Interviewer: The target is PTS sugar transporter subunit IIB from Clostridia.

Target sequence: MAKRYTILCACGSSIATSTMVAAKLNDLLQKNNIEATIKKTTYGELDKEVKQLNPDLILSSTNLKEDFGVPCLNALPYLTGVGRAQLDQQILDILKELDK

Starting antibody Fv: VH: QVQLQQSDAELVKPGASVKISCKASGYTKTNYNIHWVKQKPEQGLEWIGYIKIYDGNTKYNEKFKGKATLTADKSSSTAYMQLNSLTSEDSAVYFCKMRPFEYWGQGTTLTVSS VL: DIVMTQSQKFMSTSLGNRVSVTCKASQNIGNNLAWFQQKPGQSPKTLIYSASSRESGVPDRFTGSGSGTDFTLTINNVQSEDLAEYFCQQYVLAPYTFGGGTKLEIK

In silico complex, binder last:
């Protein structure tokens, strides 16, 4: 069956932003009975957290240029509300592929 | 100026192994990954895998597991790809590519001929 | 695996024209798409990353657009040096697959 995932939610300096992204992600995961550890972080700590936690997915409030070797999605739709359903489905599709 | 210098073309017999190098010059940090790409004549590009220079961690296209082995020496800023049990299907041009900085090596032509 | 489809294998145009190369992903890849140019006998050159961001040194007549599953590389005011093959690649989920390529001919 599906394993527990580790997902990072990254933002600039505002913890409110990563908290909102994490809340929307948690809602999606609960509705789909997906278990995950969600950790909030900042861009400054992101490289360290990726090395430490080996996350399955990174959600960021902006486009990141770094090549972390794991899926990295722009989660701006969770902040604006525009395109949220599409981001939800993209996350579900990616997690399904990772479960294989 | 950052450049990726790949090793010279190889002509080898079936069953042999080769090791292709990709040296990054003009950049000494380790905060990058080296990706490897296969291109056969008149065919598309296939992603083989990457290696993280910082810690040596790799990810492979399942198609190339057992065929390709990626290693790196960060002290010399050089990544390597070893190809084993060569057949004519392995004849191709192989490229290395640095990310996130989007530099490409010049390519290494491998010809496997009986 | 995410399949990247470039439905046109060959395209032909004239100098000064506009041409559009398309690429379709089998699932939503957001903006995690790059475009490459490969001239005969050369290594690929990155033109566009993040679907629409031009790499340094790339002429502004190359533009990328689209998100999700449908992407377009537009070449305005086509020049003779644009004779090349153009590839898309997704980089959201390994294996990072390429499109089959589109060869551009200039009459």
């Amino acid at each position: 069956m599906a394993k527990r995932y580790t997902i990072l939610c990254a933002c600039g300096s505002s913890i409110a932003t990563s908290t909102m992204v994490a809340a929307k992600l948690n809602d999606l995961l609960q509705k789909n009975n997906i278990e995950a550890t969600i950790k909030k972080t900042t861009y400054g700590e992101l490289d360290k957290e990726v090395k430490q936690l080996n996350p399955d997915l990174i959600l960021s409030s902006t486009n990141l240029k770094e090549d972390f070797g794991v899926p990295c999605l722009n989660a701006l739709p969770y902040l604006t509300g525009v395109g949220r359903a599409q981001l939800d489905q993209q996350i579900l599709d990616i997690l399904k592929e990772l479960d294989k | 100026q950052v450049q990726l210098q790949q090793s010279d073309a190889e002509l080898v017999k079936p069953g042999a192994s080769v090791k292709i190098s990709c040296k990054a010059s003009g950049y000494t940090k380790t905060n990058y990954n080296i990706h490897w790409v296969k291109q056969k004549p008149e065919q598309g590009l296939e992603w083989i895998g990457y290696i993280k220079i910082y810690d040596g961690n790799t990810k492979y296209n399942e198609k190339f597991k057992g065929k390709a082995t990626l290693t790196a020496d960060k002290s010399s800023s050089t990544a390597y790809m070893q190809l084993n049990s060569l057949t004519s299907e392995d004849s191709a041009v192989y490229f290395c590519k640095m990310r996130p900085f989007e530099y490409w090596g010049q390519g290494t032509t491998l010809t496997v001929s009986s | 695996d995410i399949v990247m489809t470039q439905s046109q294998k060959f395209m032909s145009t004239s100098l000064g024209n506009r041409v559009s190369v398309t690429c379709k992903a089998s699932q939503n890849i957001g903006n995690n798409l790059a475009w490459f140019q490969q001239k005969p006998g050369q290594s690929p050159k990155t033109l566009i990353y993040s679907a629409s961001s031009r790499e340094s040194g790339v002429p502004d007549r190359f533009t990328g657009s689209g998100s999700g599953t449908d992407f377009t590389l537009t070449i305005n005011n086509v020049q003779s040096e644009d004779l090349a093959e153009y590839f898309c690649q997704q980089y959201v989920l390994a294996p990072y697959t390429f499109g089959g390529g589109t060869k551009l001919e200039i009459k």

Designer: All structures and binding outcomes here are computed predictions, not measurements.

Interviewer: Numbering each chain sequentially, what does heavy-chain p.Thr30Asp + p.Lys52Arg + p.Asn57Arg do?

Designer: Predicted affinity is higher than at the start, so this design becomes the reference. Both CDR-H2 arginines hydrogen-bond to target Asn54, although position 52 gives up a bond to the target's Phe68 backbone. Asp30 in CDR-H1 only grazes target Lys51. Arginine's reach and multiple donors may help, but no substitution is isolated.

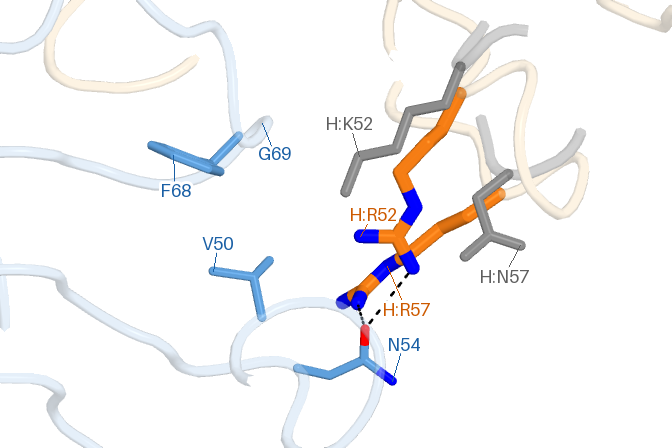
Heavy-chain p.Lys52Arg + p.Asn57Arg near target Asn54 and Phe68, with old side chains gray, new ones orange and target residues blue. Each close-up shows one of several predicted models, with close polar atoms joined by dashes; the discussion ignores those that don't recur across predictions.

Interviewer: And heavy-chain p.Tyr54Ala + light-chain p.Gln27Lys + p.Leu93Phe?

Designer: Predicted affinity is much lower. Alanine loses most of the tyrosine's packing against target Lys51. Light-chain Lys27 forms a salt bridge with target Glu97 but approaches the like-charged target Lys100. The phenylalanine's wider contact with that helix apparently cannot compensate.

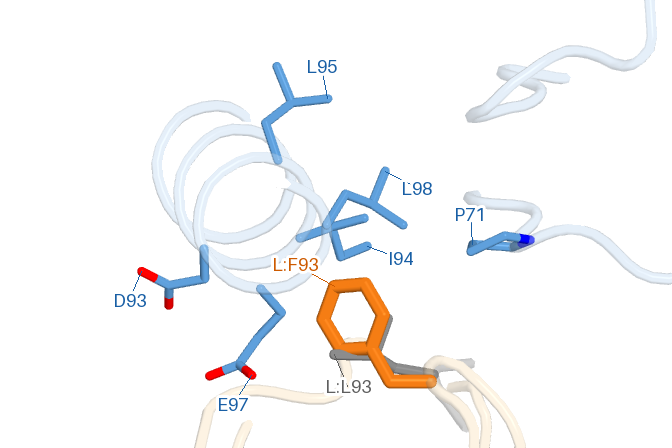
Light-chain p.Leu93Phe beside target Asp93, Ile94, Glu97 and Leu98.

Interviewer: What about heavy-chain p.Lys59Leu + light-chain p.Val92Asp?

Designer: This design has far lower predicted affinity and a different pose. Leucine loses a faint contact with target Gly69. The CDR-L3 valine lies near target Pro71, Leu73 and Ile94, whereas aspartate pairs with target Lys65, suggesting that the nonpolar patch suits a charge poorly.

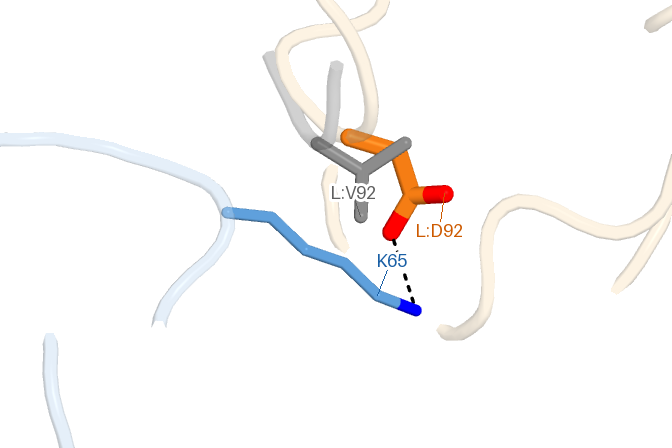
Light-chain p.Val92Asp and target Lys65, with the old binder overlaid on the new pose.

Interviewer: How does heavy-chain p.Arg57His + p.Arg99Thr + p.Pro100Lys fare?

Designer: It lowers predicted affinity. Histidine drops the bond to target Asn54. In CDR-H3, Thr99 retains little of the arginine's contact with target Asp67, which Lys100 now meets. Heavy-chain Asn33 also loses its bond to that residue's backbone, so the fit around this loop may suffer.

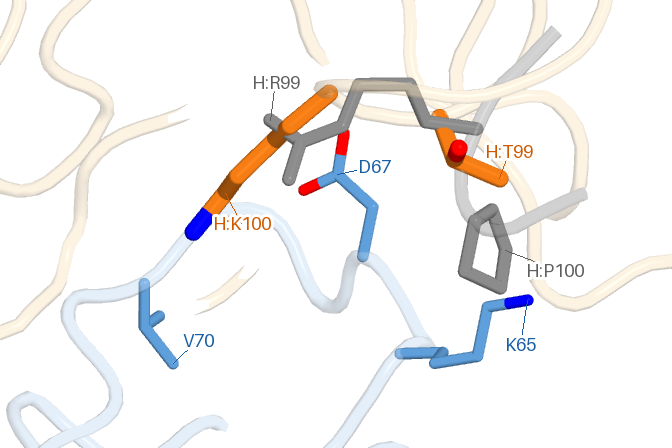
Heavy-chain p.Arg99Thr + p.Pro100Lys near target Lys65 and Asp67, with the old binder overlaid on the new pose.

Interviewer: What comes of heavy-chain p.Asn33Val + p.Tyr50Asn?

Designer: Predicted affinity is higher, and both substitutions join the reference. Valine rests against target Asp67 without asparagine's hydrogen bonds, and Asn50 gives up the tyrosine's contacts with target Gly69. Meanwhile, heavy-chain Arg52 gains a bond to the target's Phe68 backbone. Perhaps the loop settles better, but the contacts do not fully explain the gain.

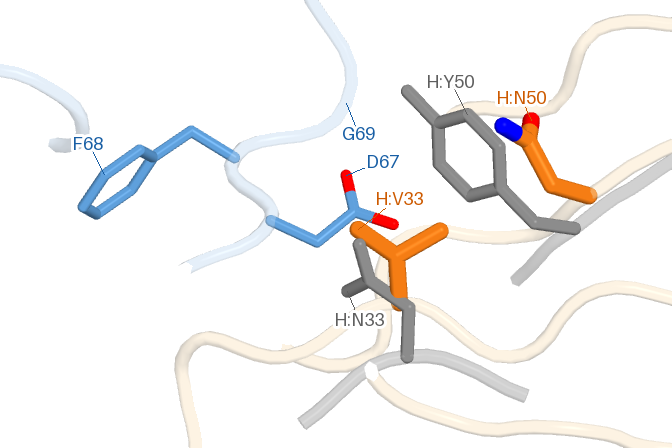
Heavy-chain p.Asn33Val + p.Tyr50Asn beside target Asp67, Phe68 and Gly69.

Interviewer: And light-chain p.Ile29Ser + p.Glu55Leu?

Designer: Predicted affinity is about the same, so the reference stays. Position 29 loses its backbone bond to target Gln90, and position 55 its salt bridge to target Lys65. A new bond from light-chain Asn32 to the target's Cys72 backbone may offset these losses.

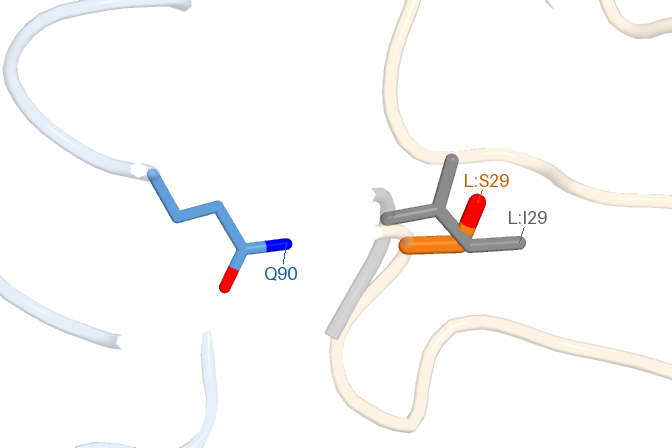
Light-chain p.Ile29Ser near target Gln90.

Interviewer: What happens with heavy-chain p.Lys29His + light-chain p.Leu93Phe?

Designer: The pair gives lower predicted affinity. Histidine loses the salt bridge to target Asp47, while phenylalanine keeps contact with target Ile94 and trades target Glu97 for Asp93. Either substitution could be responsible.

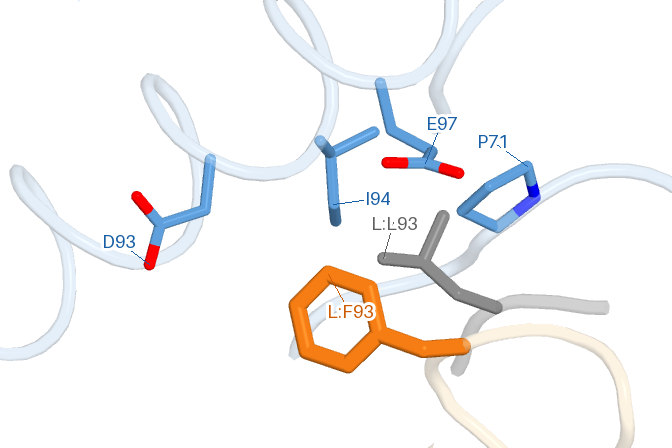
Light-chain p.Leu93Phe among target Asp93, Ile94 and Glu97.

Interviewer: How about heavy-chain p.Lys29Tyr + p.Tyr54Glu + light-chain p.Ile29Gly?

Designer: Here predicted affinity is much lower. Tyr29 replaces the salt bridge to target Asp47 with a hydrogen bond and packing. Glu54 still lies against target Lys51, and glycine keeps the backbone bond to target Gln90. Contacts explain little here; losing the ring at position 54 or loosening CDR-L1 might matter.

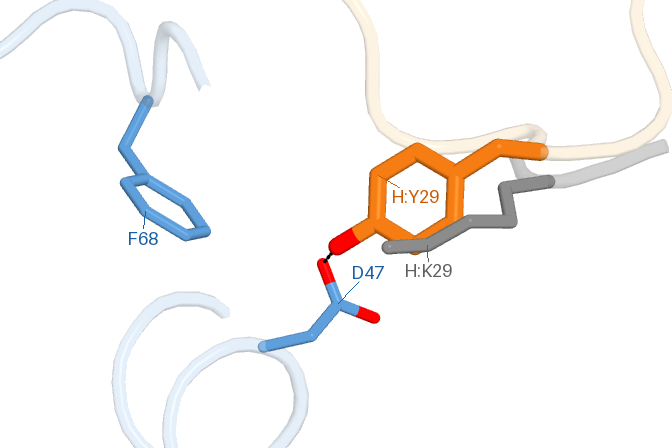
Heavy-chain p.Lys29Tyr near target Asp47 and Phe68.

Interviewer: And heavy-chain p.His35Asp + p.Lys59Arg + light-chain p.Leu93Phe?

Designer: Predicted affinity comes out lower. Asp35 loses histidine's hydrogen bond to target Asp67 and may repel it, although heavy-chain Arg99 gains a salt bridge there. Arg59 only brushes target Pro71, and phenylalanine again trades target Glu97 for Asp93.

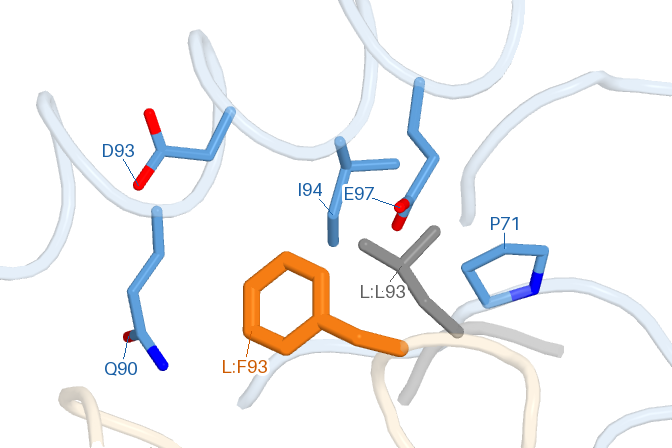
Light-chain p.Leu93Phe with target Asp93, Ile94 and Glu97.

Interviewer: What does heavy-chain p.Val33Asn + p.Arg52Lys give?

Designer: Restoring these starting residues lowers predicted affinity. Asparagine regains its bond to the target's Asp67 backbone, but lysine holds only the target's Phe68 backbone, where arginine also reaches target Asn54. Light-chain Ile29 loses its bond to target Gln90 too. This supports Val33 and Arg52 as a pair, without separating them.

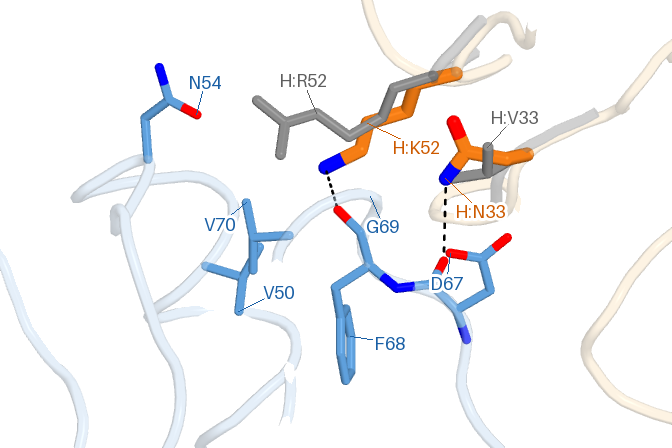
Heavy-chain p.Val33Asn + p.Arg52Lys near target Asn54, Asp67 and Phe68.

Interviewer: What about heavy-chain p.Arg52Leu + light-chain p.Asn28Thr + p.Asn32Trp?

Designer: Predicted affinity is far lower. Leucine cannot make arginine's hydrogen bonds, and Thr28 has no lasting contact. Tryptophan lies against target Tyr43, Asp47, Glu66 and Phe68 in a shifted pose, while light-chain bonds to target Asn63 and Gln90 disappear. Its bulk may not fit the original site near target Cys72.

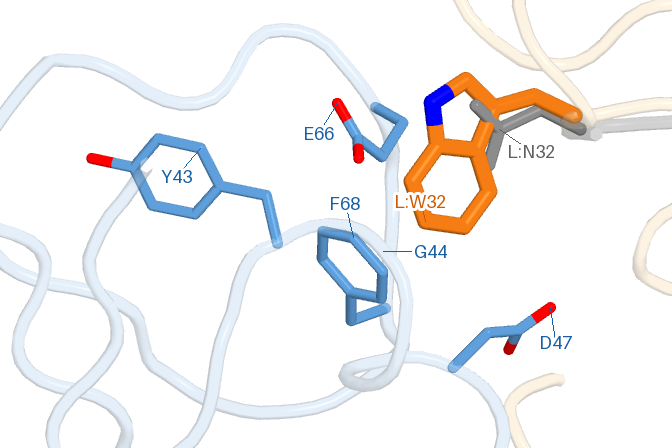
Light-chain p.Asn32Trp near target Tyr43, Asp47, Glu66 and Phe68, with the old binder overlaid on the new pose.

Interviewer: And heavy-chain p.Asn31Val + p.Tyr54Glu + light-chain p.Ser50His?

Designer: The result is lower predicted affinity. Position 31 moves from target Lys51 to Asp47 and Phe68, Glu54 stays against target Lys51, and histidine adds a bond to the target's Leu64 backbone. Removing the tyrosine, or losing light-chain Ile29's bond to target Gln90, may outweigh the new contacts.

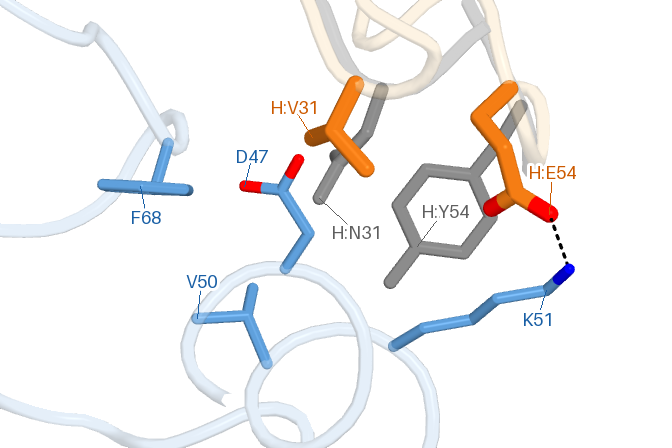
Heavy-chain p.Asn31Val + p.Tyr54Glu beside target Asp47, Lys51 and Phe68.

Interviewer: How does heavy-chain p.Pro100Thr + light-chain p.Gly30Leu + p.Leu93Arg fare?

Designer: Predicted affinity is higher, making this the reference. Where glycine offers almost nothing, Leu30 in CDR-L1 nestles against target Leu73, Gln86, Leu87 and Gln90. Arg93 in CDR-L3 keeps contact with target Ile94, hydrogen-bonds to target Gln90 and forms a salt bridge with target Asp93. Threonine touches target Asp67 less than proline does, so the light-chain substitutions are the likelier, though unisolated, cause.

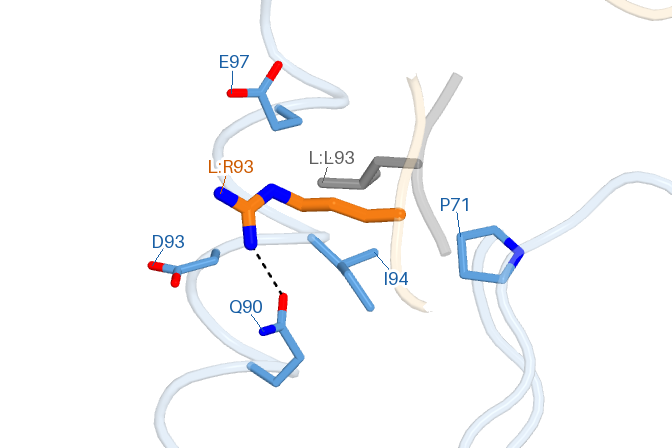
Light-chain p.Leu93Arg beside target Gln90, Asp93 and Ile94.

Interviewer: What comes of heavy-chain p.Arg57Lys + p.Arg99Glu + light-chain p.Asn28Gln?

Designer: This design's predicted affinity is much lower. The substituted positions lose their contacts with target Asn54, Asp67, Gln86 and Gln90, the binder moves, and light-chain Arg93 loses its salt bridge. Repulsion between Glu99 and target Asp67 is a plausible trigger.

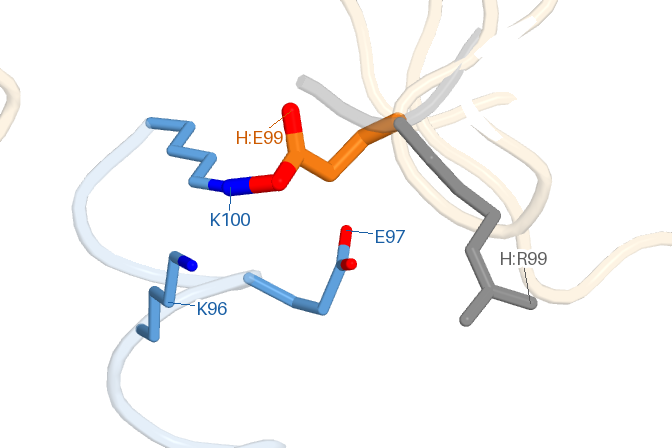
Heavy-chain p.Arg99Glu with target Lys96, Glu97 and Lys100, the old binder overlaid on the new pose.

Interviewer: And heavy-chain p.Lys29His + p.Arg57Ser + light-chain p.Ile29Thr?

Designer: Predicted affinity is essentially unchanged, and the reference stands. Neither position 29 has a lasting contact before or after. Serine loses the bond to target Asn54, suggesting that it is dispensable or offset by new packing, such as heavy-chain Val33 against target Gly69.

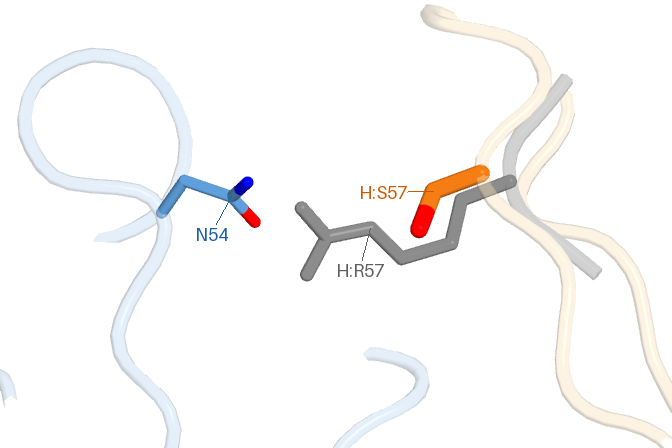
Heavy-chain p.Arg57Ser near target Asn54.

Interviewer: Which design is best overall?

Designer: The one carrying heavy-chain p.Thr30Asp + p.Asn33Val + p.Tyr50Asn + p.Lys52Arg + p.Asn57Arg + p.Pro100Thr and light-chain p.Gly30Leu + p.Leu93Arg. Its predicted affinity is much higher than at the start, and its interface is confidently modelled.

Its sequence: VH: QVQLQQSDAELVKPGASVKISCKASGYTKDNYVIHWVKQKPEQGLEWIGNIRIYDGRTKYNEKFKGKATLTADKSSSTAYMQLNSLTSEDSAVYFCKMRTFEYWGQGTTLTVSS VL: DIVMTQSQKFMSTSLGNRVSVTCKASQNILNNLAWFQQKPGQSPKTLIYSASSRESGVPDRFTGSGSGTDFTLTINNVQSEDLAEYFCQQYVRAPYTFGGGTKLEIK

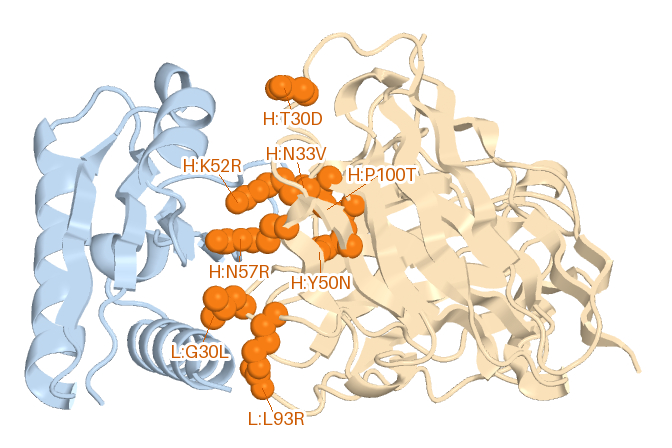
The final complex, with the target pale blue, the binder pale orange and side chains differing from the start as orange spheres.

Interviewer: What does this target want from a binder?

Designer: On the heavy chain, the predictions favor surrounding target Asp67 with compact Val33, hydrogen-bonding His35 and positive Arg99, while Arg52 links target Asn54 and the Phe68 backbone. Aromatic Tyr54 and acidic Asp30 suit target Lys51 through packing and a salt bridge.

On the light chain, they favor hydrophobic Leu30 against target Leu73 and Leu87, nonpolar Val92, and long, positive Arg93 facing target Asp93. Asn28, Asn31 and Asn32 supply hydrogen bonds.

Because substitutions come in groups, the cautions are inferences: avoid acids at heavy-chain 35 and 99 or light-chain 92, replacing heavy-chain Arg52 or Tyr54, and bulky aromatics at light-chain 32 or 93.